# Side-chain swaps in a minibinder against a cell wall galactomannoprotein

The target was a cell wall galactomannoprotein from Cordycipitaceae.

Target sequence: MRLLGLFSVFGLLVAAKAADFQTVRDDIANISAVLQHLDTDAKGIQAGSVGIARSLQLEVDSVQVHKLLLSTTGDTKAAPPFEDHSIDVGGDFLNLQPVINGLLKTITDLQPNLKELSPVVLAILYQLKQDSDVLGKEVAGKLSADFQTVAQQVLGEIDDQFNTAITTFGGKKT

Starting binder sequence: MEDDDELLERMRRLAAEAAGPDLSPKRLQEIIDEFLELMLDAFGADDDIKEQIFDSLREARREARRRRR

Co-folded model of the target and the binder:
Amino acid sequence: MRLLGLFSVFGLLVAAKAADFQTVRDDIANISAVLQHLDTDAKGIQAGSVGIARSLQLEVDSVQVHKLLLSTTGDTKAAPPFEDHSIDVGGDFLNLQPVINGLLKTITDLQPNLKELSPVVLAILYQLKQDSDVLGKEVAGKLSADFQTVAQQVLGEIDDQFNTAITTFGGKKT
Amino acid sequence: MEDDDELLERMRRLAAEAAGPDLSPKRLQEIIDEFLELMLDAFGADDDIKEQIFDSLREARREARRRRR
Repeated sequence: MRLLGLFSVFGLLVAAKAADFQTVRDDIANISAVLQHLDTDAKGIQAGSVGIARSLQLEVDSVQVHKLLLSTTGDTKAAPPFEDHSIDVGGDFLNLQPVINGLLKTITDLQPNLKELSPVVLAILYQLKQDSDVLGKEVAGKLSADFQTVAQQVLGEIDDQFNTAITTFGGKKT
Repeated sequence: MEDDDELLERMRRLAAEAAGPDLSPKRLQEIIDEFLELMLDAFGADDDIKEQIFDSLREARREARRRRR
């Protein structure tokens, strides 16, 4: 019975192995959940000073999204090629596209309420677009060759939606 | 960096102040400006992103001056 403590510590060391495809799947699921939560909260933003203050509260969370995207990129770089798991990871990434585009549409629809915050919103859009491009390229680089055409199409569509939001807030396409 | 938690906490305090009662337009603009600075630091934003944001700020200032006429 006293050896259970040693097995628990040893089990934690084994469970903390290097990143693999399942690490990346779990990370993508976490990104999806956070973005859906942000989308729900963003839909409640009203015009006027109340909406501006609420938007600033949600924009703090964008820094945490940025860190999550960087962490996921790091895990993807560390993971071996997905090989037979490419359909699972690639599927998870494909399912992330409508979540990203939904949030970007919600933000774009809020532009009349957020005009005073345009520089803050642009900072978020430029940074998260860059993070998403880097992550998407890393994920695609680990997918088997059969997924490359679809992966590049999805990346292009995500970039287009970011650029639509960017131009709505007065920025230049990147 | 260890400073990221400090930056986020300062950003949260600014957002909470913006939600407070009787916020003057001048104080709101100060909050937005400081929040932007802290957020760019927390991102570790590169020079291209910073330049796009500062160009946007200059355009917003020109537009505001035009509308006051």

Every structure and outcome here was computed, and none was measured.

## 1. Ala19Arg

With Ala19Arg applied to the binder, binding was predicted to go down. Ala19, in the first helix, had only grazed the target's Ala53 and Gln57. Arginine leaned on Ala53 and hydrogen-bonded to Gln57, but the salt bridge between binder Asp4 and target Lys67 disappeared. The new bond may not have repaid the cost of accommodating a long side chain. The starting sequence remained the working design.

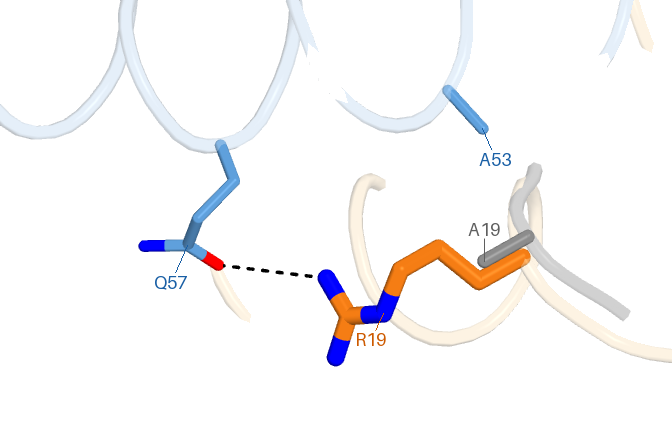
Ala19Arg beside target Ala53 and Gln57, with the old side chain gray, the new one orange and the target's residues blue. The close-ups each come from a single predicted structure, whose polar contacts are dashed; the text counts only contacts that most of the models share.

## 2. Ala18Leu, Leu28Gln and Gln52His

Following Ala18Leu, Leu28Gln and Gln52His, the modelled complex was much less stable. Leu18 reached beyond target Ala53 to Ile52 and Leu56. However, polar Gln28, in the second helix, gave up leucine's hydrophobic contact with target Ile52, and His52, in the third, let go of target Tyr126. Binder Asp46 and Ile49 also lost their hold on the target. These losses probably outweighed the added packing, and the swaps were dropped.

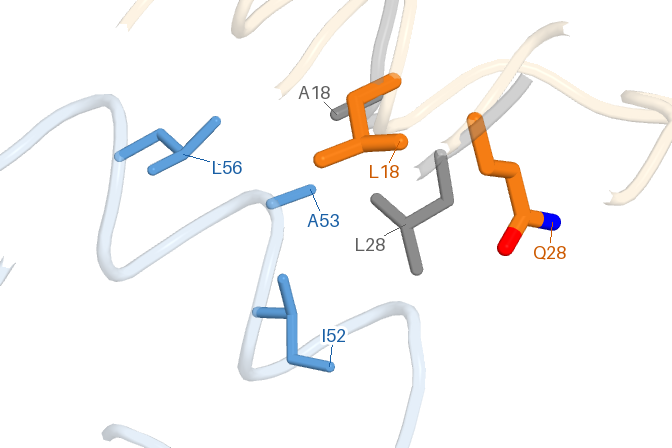
Ala18Leu and Leu28Gln with target Ile52, Ala53 and Leu56.

## 3. Ala19Leu, Phe35Glu, Met39Phe and Ala42Leu

The flag on Ala19Leu, Phe35Glu, Met39Phe and Ala42Leu was a large predicted affinity loss. Phe35, in the second helix, had rested against target Leu56, Glu59, Val60 and Val120. Glutamate lost both valines and put a negative charge beside Glu59, a plausible cause, though not an isolated one. Phe39 left target Val120 for Glu59, Val63 and Ala123 while keeping Ile124. The new leucines at 19 and 42 met target Ala53 and Val63, respectively. Nothing was kept.

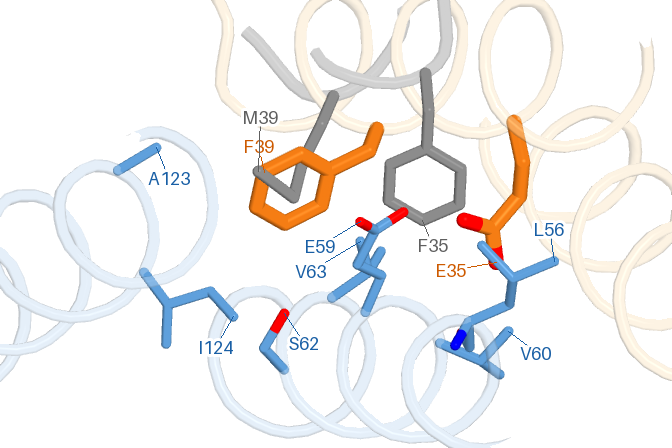
Met39Phe and Phe35Glu among target Leu56, Glu59, Val60, Ser62, Val63, Ala123 and Ile124.

## 4. Phe35Trp, Leu36Val and Phe43Glu

When Phe35Trp, Leu36Val and Phe43Glu were applied, binding was predicted to fall sharply. The variant could not be placed reliably on the target, leaving only the old contacts as a guide. Leu36 had covered target Pro119 and Val120, and Phe43 had lain against target Val63, His66, Ile124 and Gln127. Enlarging position 35, shortening 36 and charging 43 may together have spoiled the second helix's hydrophobic face. The working design stood.

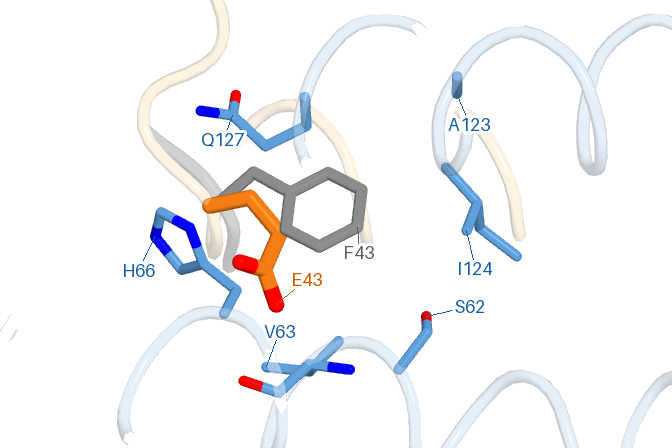
Phe43Glu, with the variant laid onto the earlier design's pose, near target Ser62, Val63, His66, Ala123, Ile124 and Gln127.

## 5. Leu36Phe, Ala42Ser and Phe43Tyr

After Leu36Phe, Ala42Ser and Phe43Tyr, the complex was predicted to be far less stable. Each new side chain kept its predecessor's partners, and Tyr43 added a hydrogen bond to target Ser62. Farther along, binder Asp46 lost its hydrogen bond to target Gln130, and binder Ile49 left target Gln127. Extra bulk might have displaced that region, but the contacts did not explain so large a drop. The swaps were discarded.

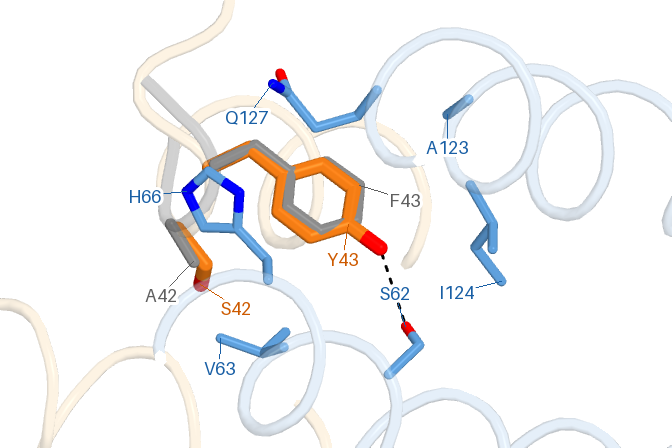
Phe43Tyr and Ala42Ser with target Ser62, Val63, His66, Ala123, Ile124 and Gln127.

## 6. Asp4Glu, Arg12Leu, Ala15Asp and Ala42Gly

Asp4Glu, Arg12Leu, Ala15Asp and Ala42Gly were flagged for a steep loss in predicted affinity. No dependable binding arrangement emerged. In the working design, these positions had met target Lys67, Val60, Leu56 with Gln57, and Val63, respectively. Aspartate at 15 was a reasonable suspect, since a charge is costly to bury against leucine, but the effects could not be separated. None was carried forward.

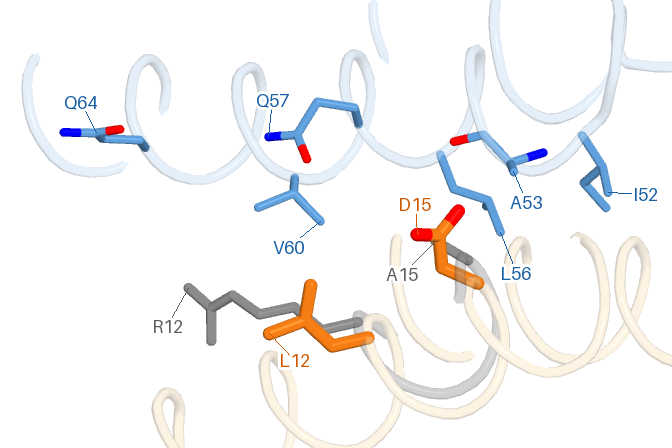
Ala15Asp and Arg12Leu near target Ile52, Ala53, Leu56, Gln57, Val60 and Gln64.

## 7. Leu8Ala, Asp46Ser and Ile53Leu

Once Leu8Ala, Asp46Ser and Ile53Leu were made, computed binding went down. Ala8 no longer reached target Val63, and Ser46, in the loop before the third helix, lost the hydrogen bond to target Gln130. Ile53 had touched target Leu122, Ala123 and Tyr126, whereas leucine held only Ala123. The salt bridge to target Lys67 moved from binder Asp4 to Asp5. The cost may have been spread across the interface, and the set was rejected.

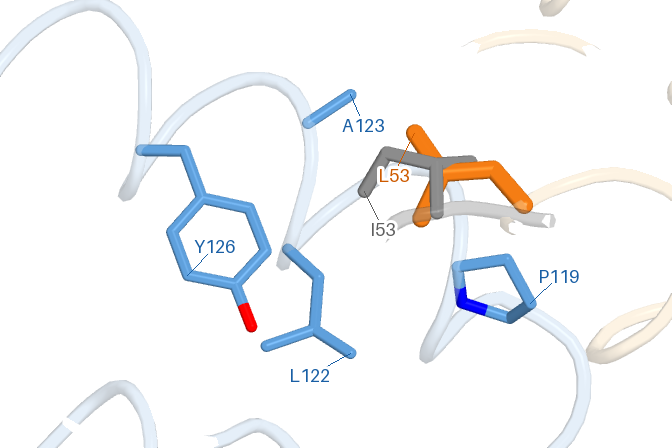
Ile53Leu facing target Pro119, Leu122, Ala123 and Tyr126.

## 8. Ala45Asn, Asp46Ser and Ile53Ala

Following Ala45Asn, Asp46Ser and Ile53Ala, the modelled complex was considerably less stable. Asn45 lost alanine's faint contact with target Gln127, and Ser46 again failed to hold target Gln130. Ala53 merely brushed target Pro119 and Ala123, suggesting that a methyl group was too small to fill this space. The working design was unchanged.

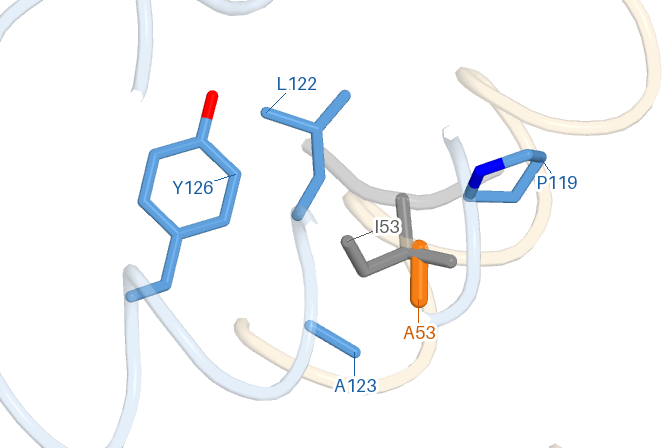
Ile53Ala facing target Pro119, Leu122, Ala123 and Tyr126.

## 9. Asp5Glu

The flag on Asp5Glu was little or no change in predicted affinity. Neither side chain made lasting contact with the target from this spot early in the first helix. Lengthening it while keeping its charge apparently mattered little, and Asp5 stayed.

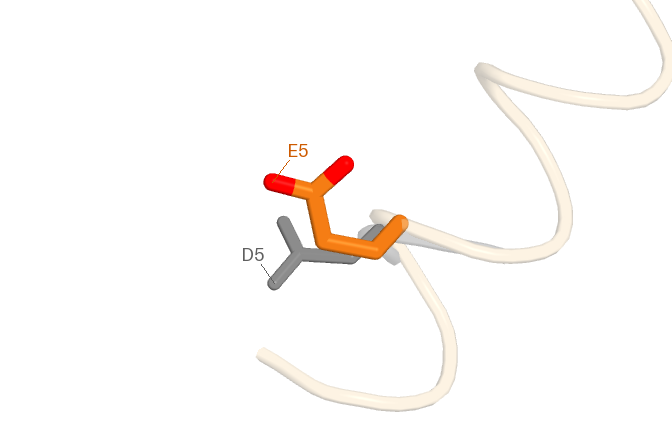
Asp5Glu, with no target residue close enough to be drawn.

## 10. Ile53Val

With Ile53Val applied, binding was predicted to go up. Valine kept target Ala123 and exchanged Leu122 and Tyr126 for Pro119. It retains isoleucine's branch near the backbone but is one carbon smaller, which may have let the third helix sit more comfortably. That reading fitted the leucine and alanine variants, although both had carried other swaps. This became the working design.

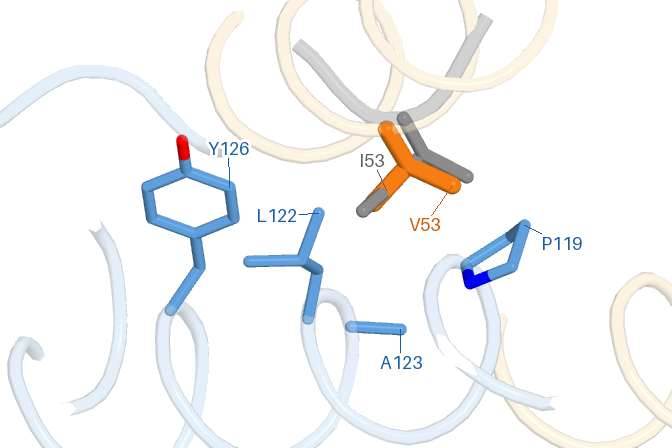
Ile53Val facing target Pro119, Leu122, Ala123 and Tyr126.

## 11. Met39Arg

After Met39Arg, the predicted complex was much less stable. Methionine had nestled against target Val120 and Ile124. Arginine left both, forming a salt bridge with target Glu59 and hydrogen bonds with Ser62 and Gln127. Binder Ala15, Ile32 and Ala42 each lost a contact too. The new polar bonds probably could not pay for stripping water from a charged group and disturbing the packing. The swap was dropped.

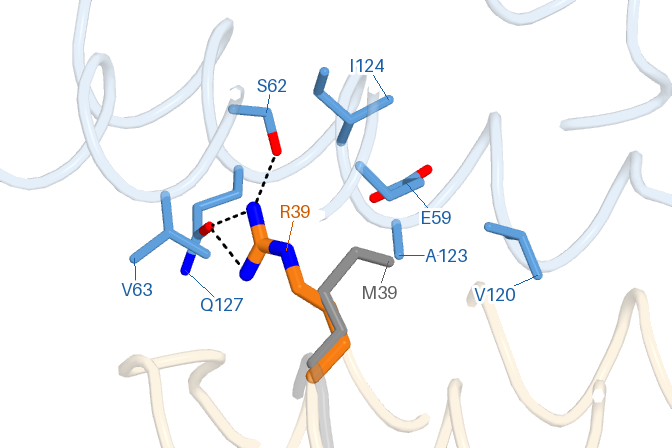
Met39Arg among target Glu59, Ser62, Val63, Val120, Ala123, Ile124 and Gln127.

## 12. Phe35Tyr, Ala42Gly, Phe43Ile and Ser56Asp

Phe35Tyr, Ala42Gly, Phe43Ile and Ser56Asp drew a flag for lower predicted affinity. Tyr35 kept the ring's contacts and added hydrogen bonding to the target backbone at Leu56 and Val60, while Asp56 bonded to target Tyr126. However, Gly42 scarcely reached target Val63, and Ile43 lost target Ser62 and Ile124. Thinner packing, along with glycine's tendency to loosen helices, may have outweighed the new bonds. None was retained.

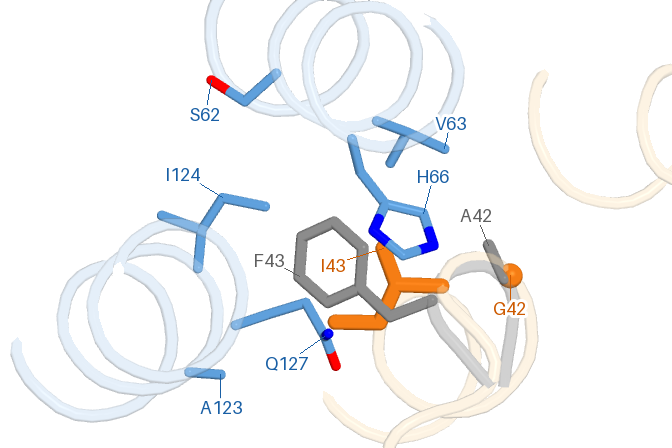
Phe43Ile and Ala42Gly with target Ser62, Val63, His66, Ala123, Ile124 and Gln127.

## 13. Leu28Phe, Ala42Val and Ala60Val

When Leu28Phe, Ala42Val and Ala60Val were applied, computed binding rose. Phe28 kept target Ile52 and extended to Glu116, which the binder's new Val60, in the third helix, also reached. Val42 stayed against target Val63, and binder Ile32 shifted from target Glu116 to Leu56. Larger nonpolar side chains plausibly filled spare room, since even glutamate offers a hydrocarbon stem to lean on. The swaps shared the credit and entered the working design together.

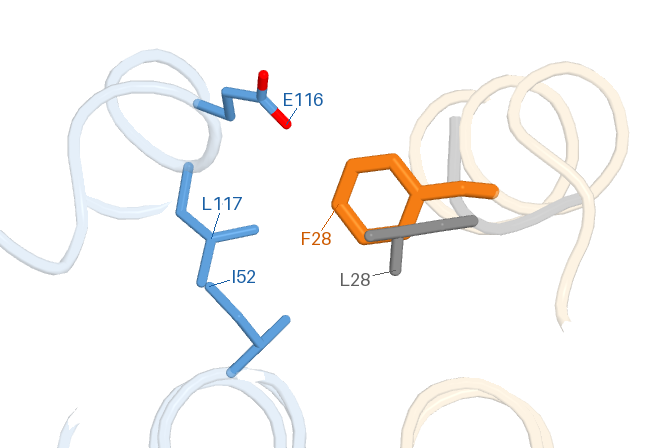
Leu28Phe beside target Ile52, Glu116 and Leu117.

## 14. Asp4Leu, Arg12Lys and Gln52Asn

Following Asp4Leu, Arg12Lys and Gln52Asn, the modelled complex was less stable. Leu4 still touched target Lys67 but could not form a salt bridge, and Lys12 kept arginine's contact with target Val60. The shorter Asn52 stayed beside target Tyr126 but lost the hydrogen bond to it and the contact with target Lys172. The missing polar bonds offered a likely explanation, and the swaps were set aside.

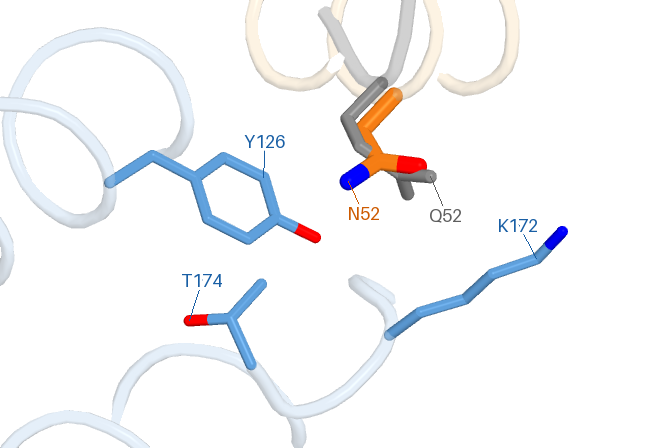
Gln52Asn near target Tyr126, Lys172 and Thr174.

## 15. Arg12Ser

The flag on Arg12Ser was essentially unchanged predicted affinity. Serine traded arginine's contact with target Val60 for a hydrogen bond to target Gln57. The exchange seemed roughly even, suggesting that this position did not require length or positive charge. Arg12 remained in the working design.

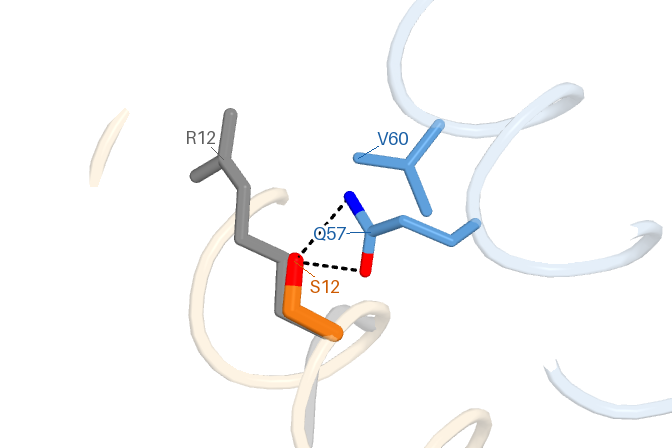
Arg12Ser beside target Gln57 and Val60.

## 16. Ala19Gly, Met39Gln, Phe43Leu and Ala64Leu

With Ala19Gly, Met39Gln, Phe43Leu and Ala64Leu in place, binding was predicted to increase. Gly19, like alanine, only skimmed the target. Gln39 gave up target Glu59 and Ile124 but lay against Val120 and Ala123 and hydrogen-bonded to the Val120 backbone. Being neutral and close to methionine in size, it may have fitted where arginine had not.

Leu43 lost target Val63, kept His66, Ile124 and Gln127, and made a backbone hydrogen bond to His66. Leu64 newly reached target Glu116, and binder Arg12 gained a salt bridge with target Asp61. No swap could be credited alone, and all joined the working design.

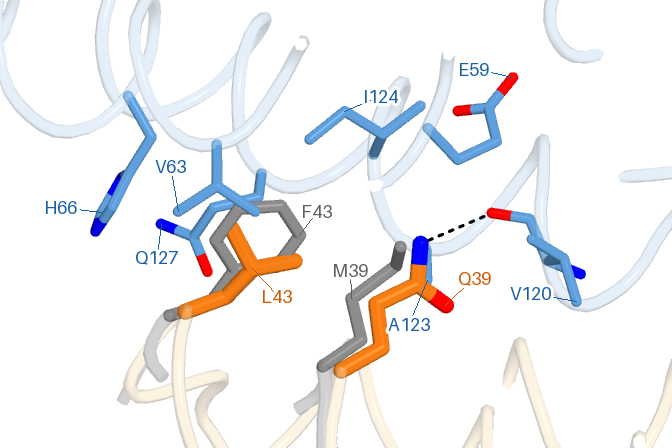
Phe43Leu and Met39Gln among target Glu59, Val63, His66, Val120, Ala123, Ile124 and Gln127.

## 17. Gly20Asn, Ser56Asn and Arg69Gln

After Gly20Asn, Ser56Asn and Arg69Gln, the predicted complex was about equally stable. Asn56 kept target Pro119, reached Leu122, and hydrogen-bonded to Ser118 and the backbone of Phe169. Asn20 just brushed target Ser49, position 69 stayed unengaged, and binder Val60 lost target Glu116. The new bonds may simply have replaced bonds to water. The working design stood.

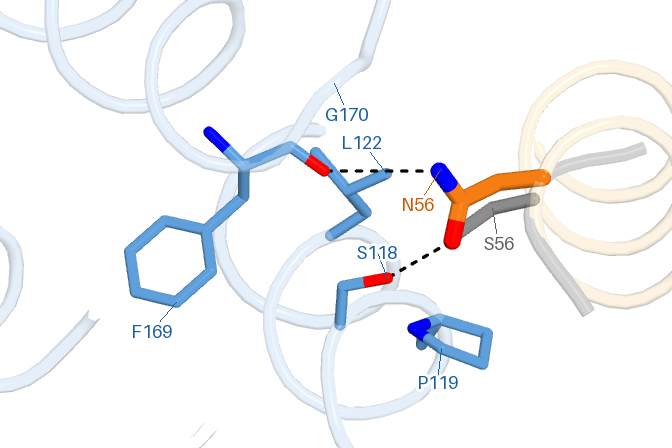
Ser56Asn near target Ser118, Pro119, Leu122, Phe169 and Gly170.

## 18. Val42Ala, Leu43Met, Asp46Glu and Leu64Phe

Val42Ala, Leu43Met, Asp46Glu and Leu64Phe were flagged for a predicted affinity loss. Ala42 had little grip on target Val63, and Met43 gained target Val63 and Ala123 but lost Ile124. Glu46 and Phe64 preserved the contacts with target Gln130 and Glu116, respectively. Looser packing around positions 42 and 43 may have been responsible, and the swaps were not kept.

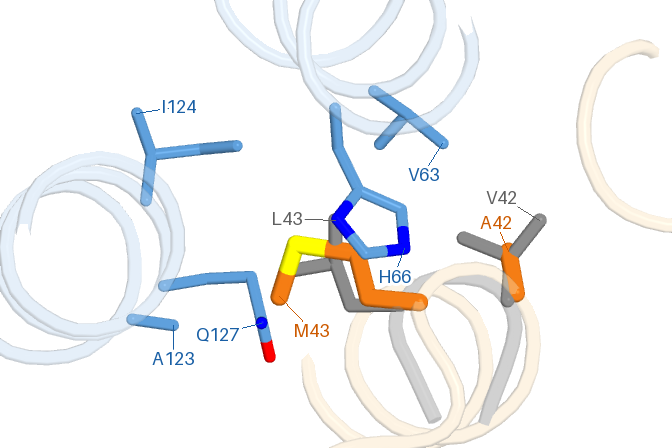
Leu43Met and Val42Ala with target Val63, His66, Ala123, Ile124 and Gln127.

## The final design

The best design overall came from step 16 and was predicted to bind far better than the start, with a confidently modelled interface. It carried Ala19Gly, Leu28Phe, Met39Gln, Ala42Val, Phe43Leu, Ile53Val, Ala60Val and Ala64Leu.

Final binder sequence: MEDDDELLERMRRLAAEAGGPDLSPKRFQEIIDEFLELQLDVLGADDDIKEQVFDSLREVRRELRRRRR

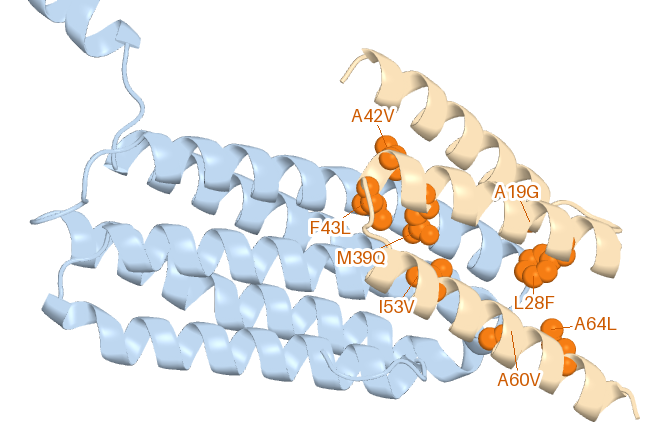
The whole final complex, with the target pale blue, the binder pale orange and the side chains that differ from the start as orange spheres.

## What the target wanted from a binder

The predictions favored a largely hydrophobic second helix. Binder Phe28 and Ile32 covered target Ile52, Leu56 and Leu117, while Phe35 and Leu36 covered target Val60, Pro119 and Val120. Binder Val42 met target Val63, and Leu43 met His66 and Ile124. Between these groups, binder position 39 accepted methionine or neutral glutamine against target Val120.

On the third helix, they favored compact valine at 53, facing target Pro119 and Ala123, and nonpolar side chains at 60 and 64, against target Glu116. The first helix retained Leu8 and Met11 against target Val60, with small residues at 15 and 19. Polar links worth preserving ran from binder Asp4, Asp46 and Gln52 to target Lys67, Gln130 and Tyr126, respectively. Apart from Val53, these preferences rested on combined swaps or persistent contacts.

The predictions argued most directly against arginine at binder positions 19 and 39. Less certainly, they disfavored acidic residues at 15, 35 and 43, and shrinking 8, 42 or 53 to alanine or glycine. Added hydrogen bonds repeatedly failed to improve predicted binding when existing packing was lost.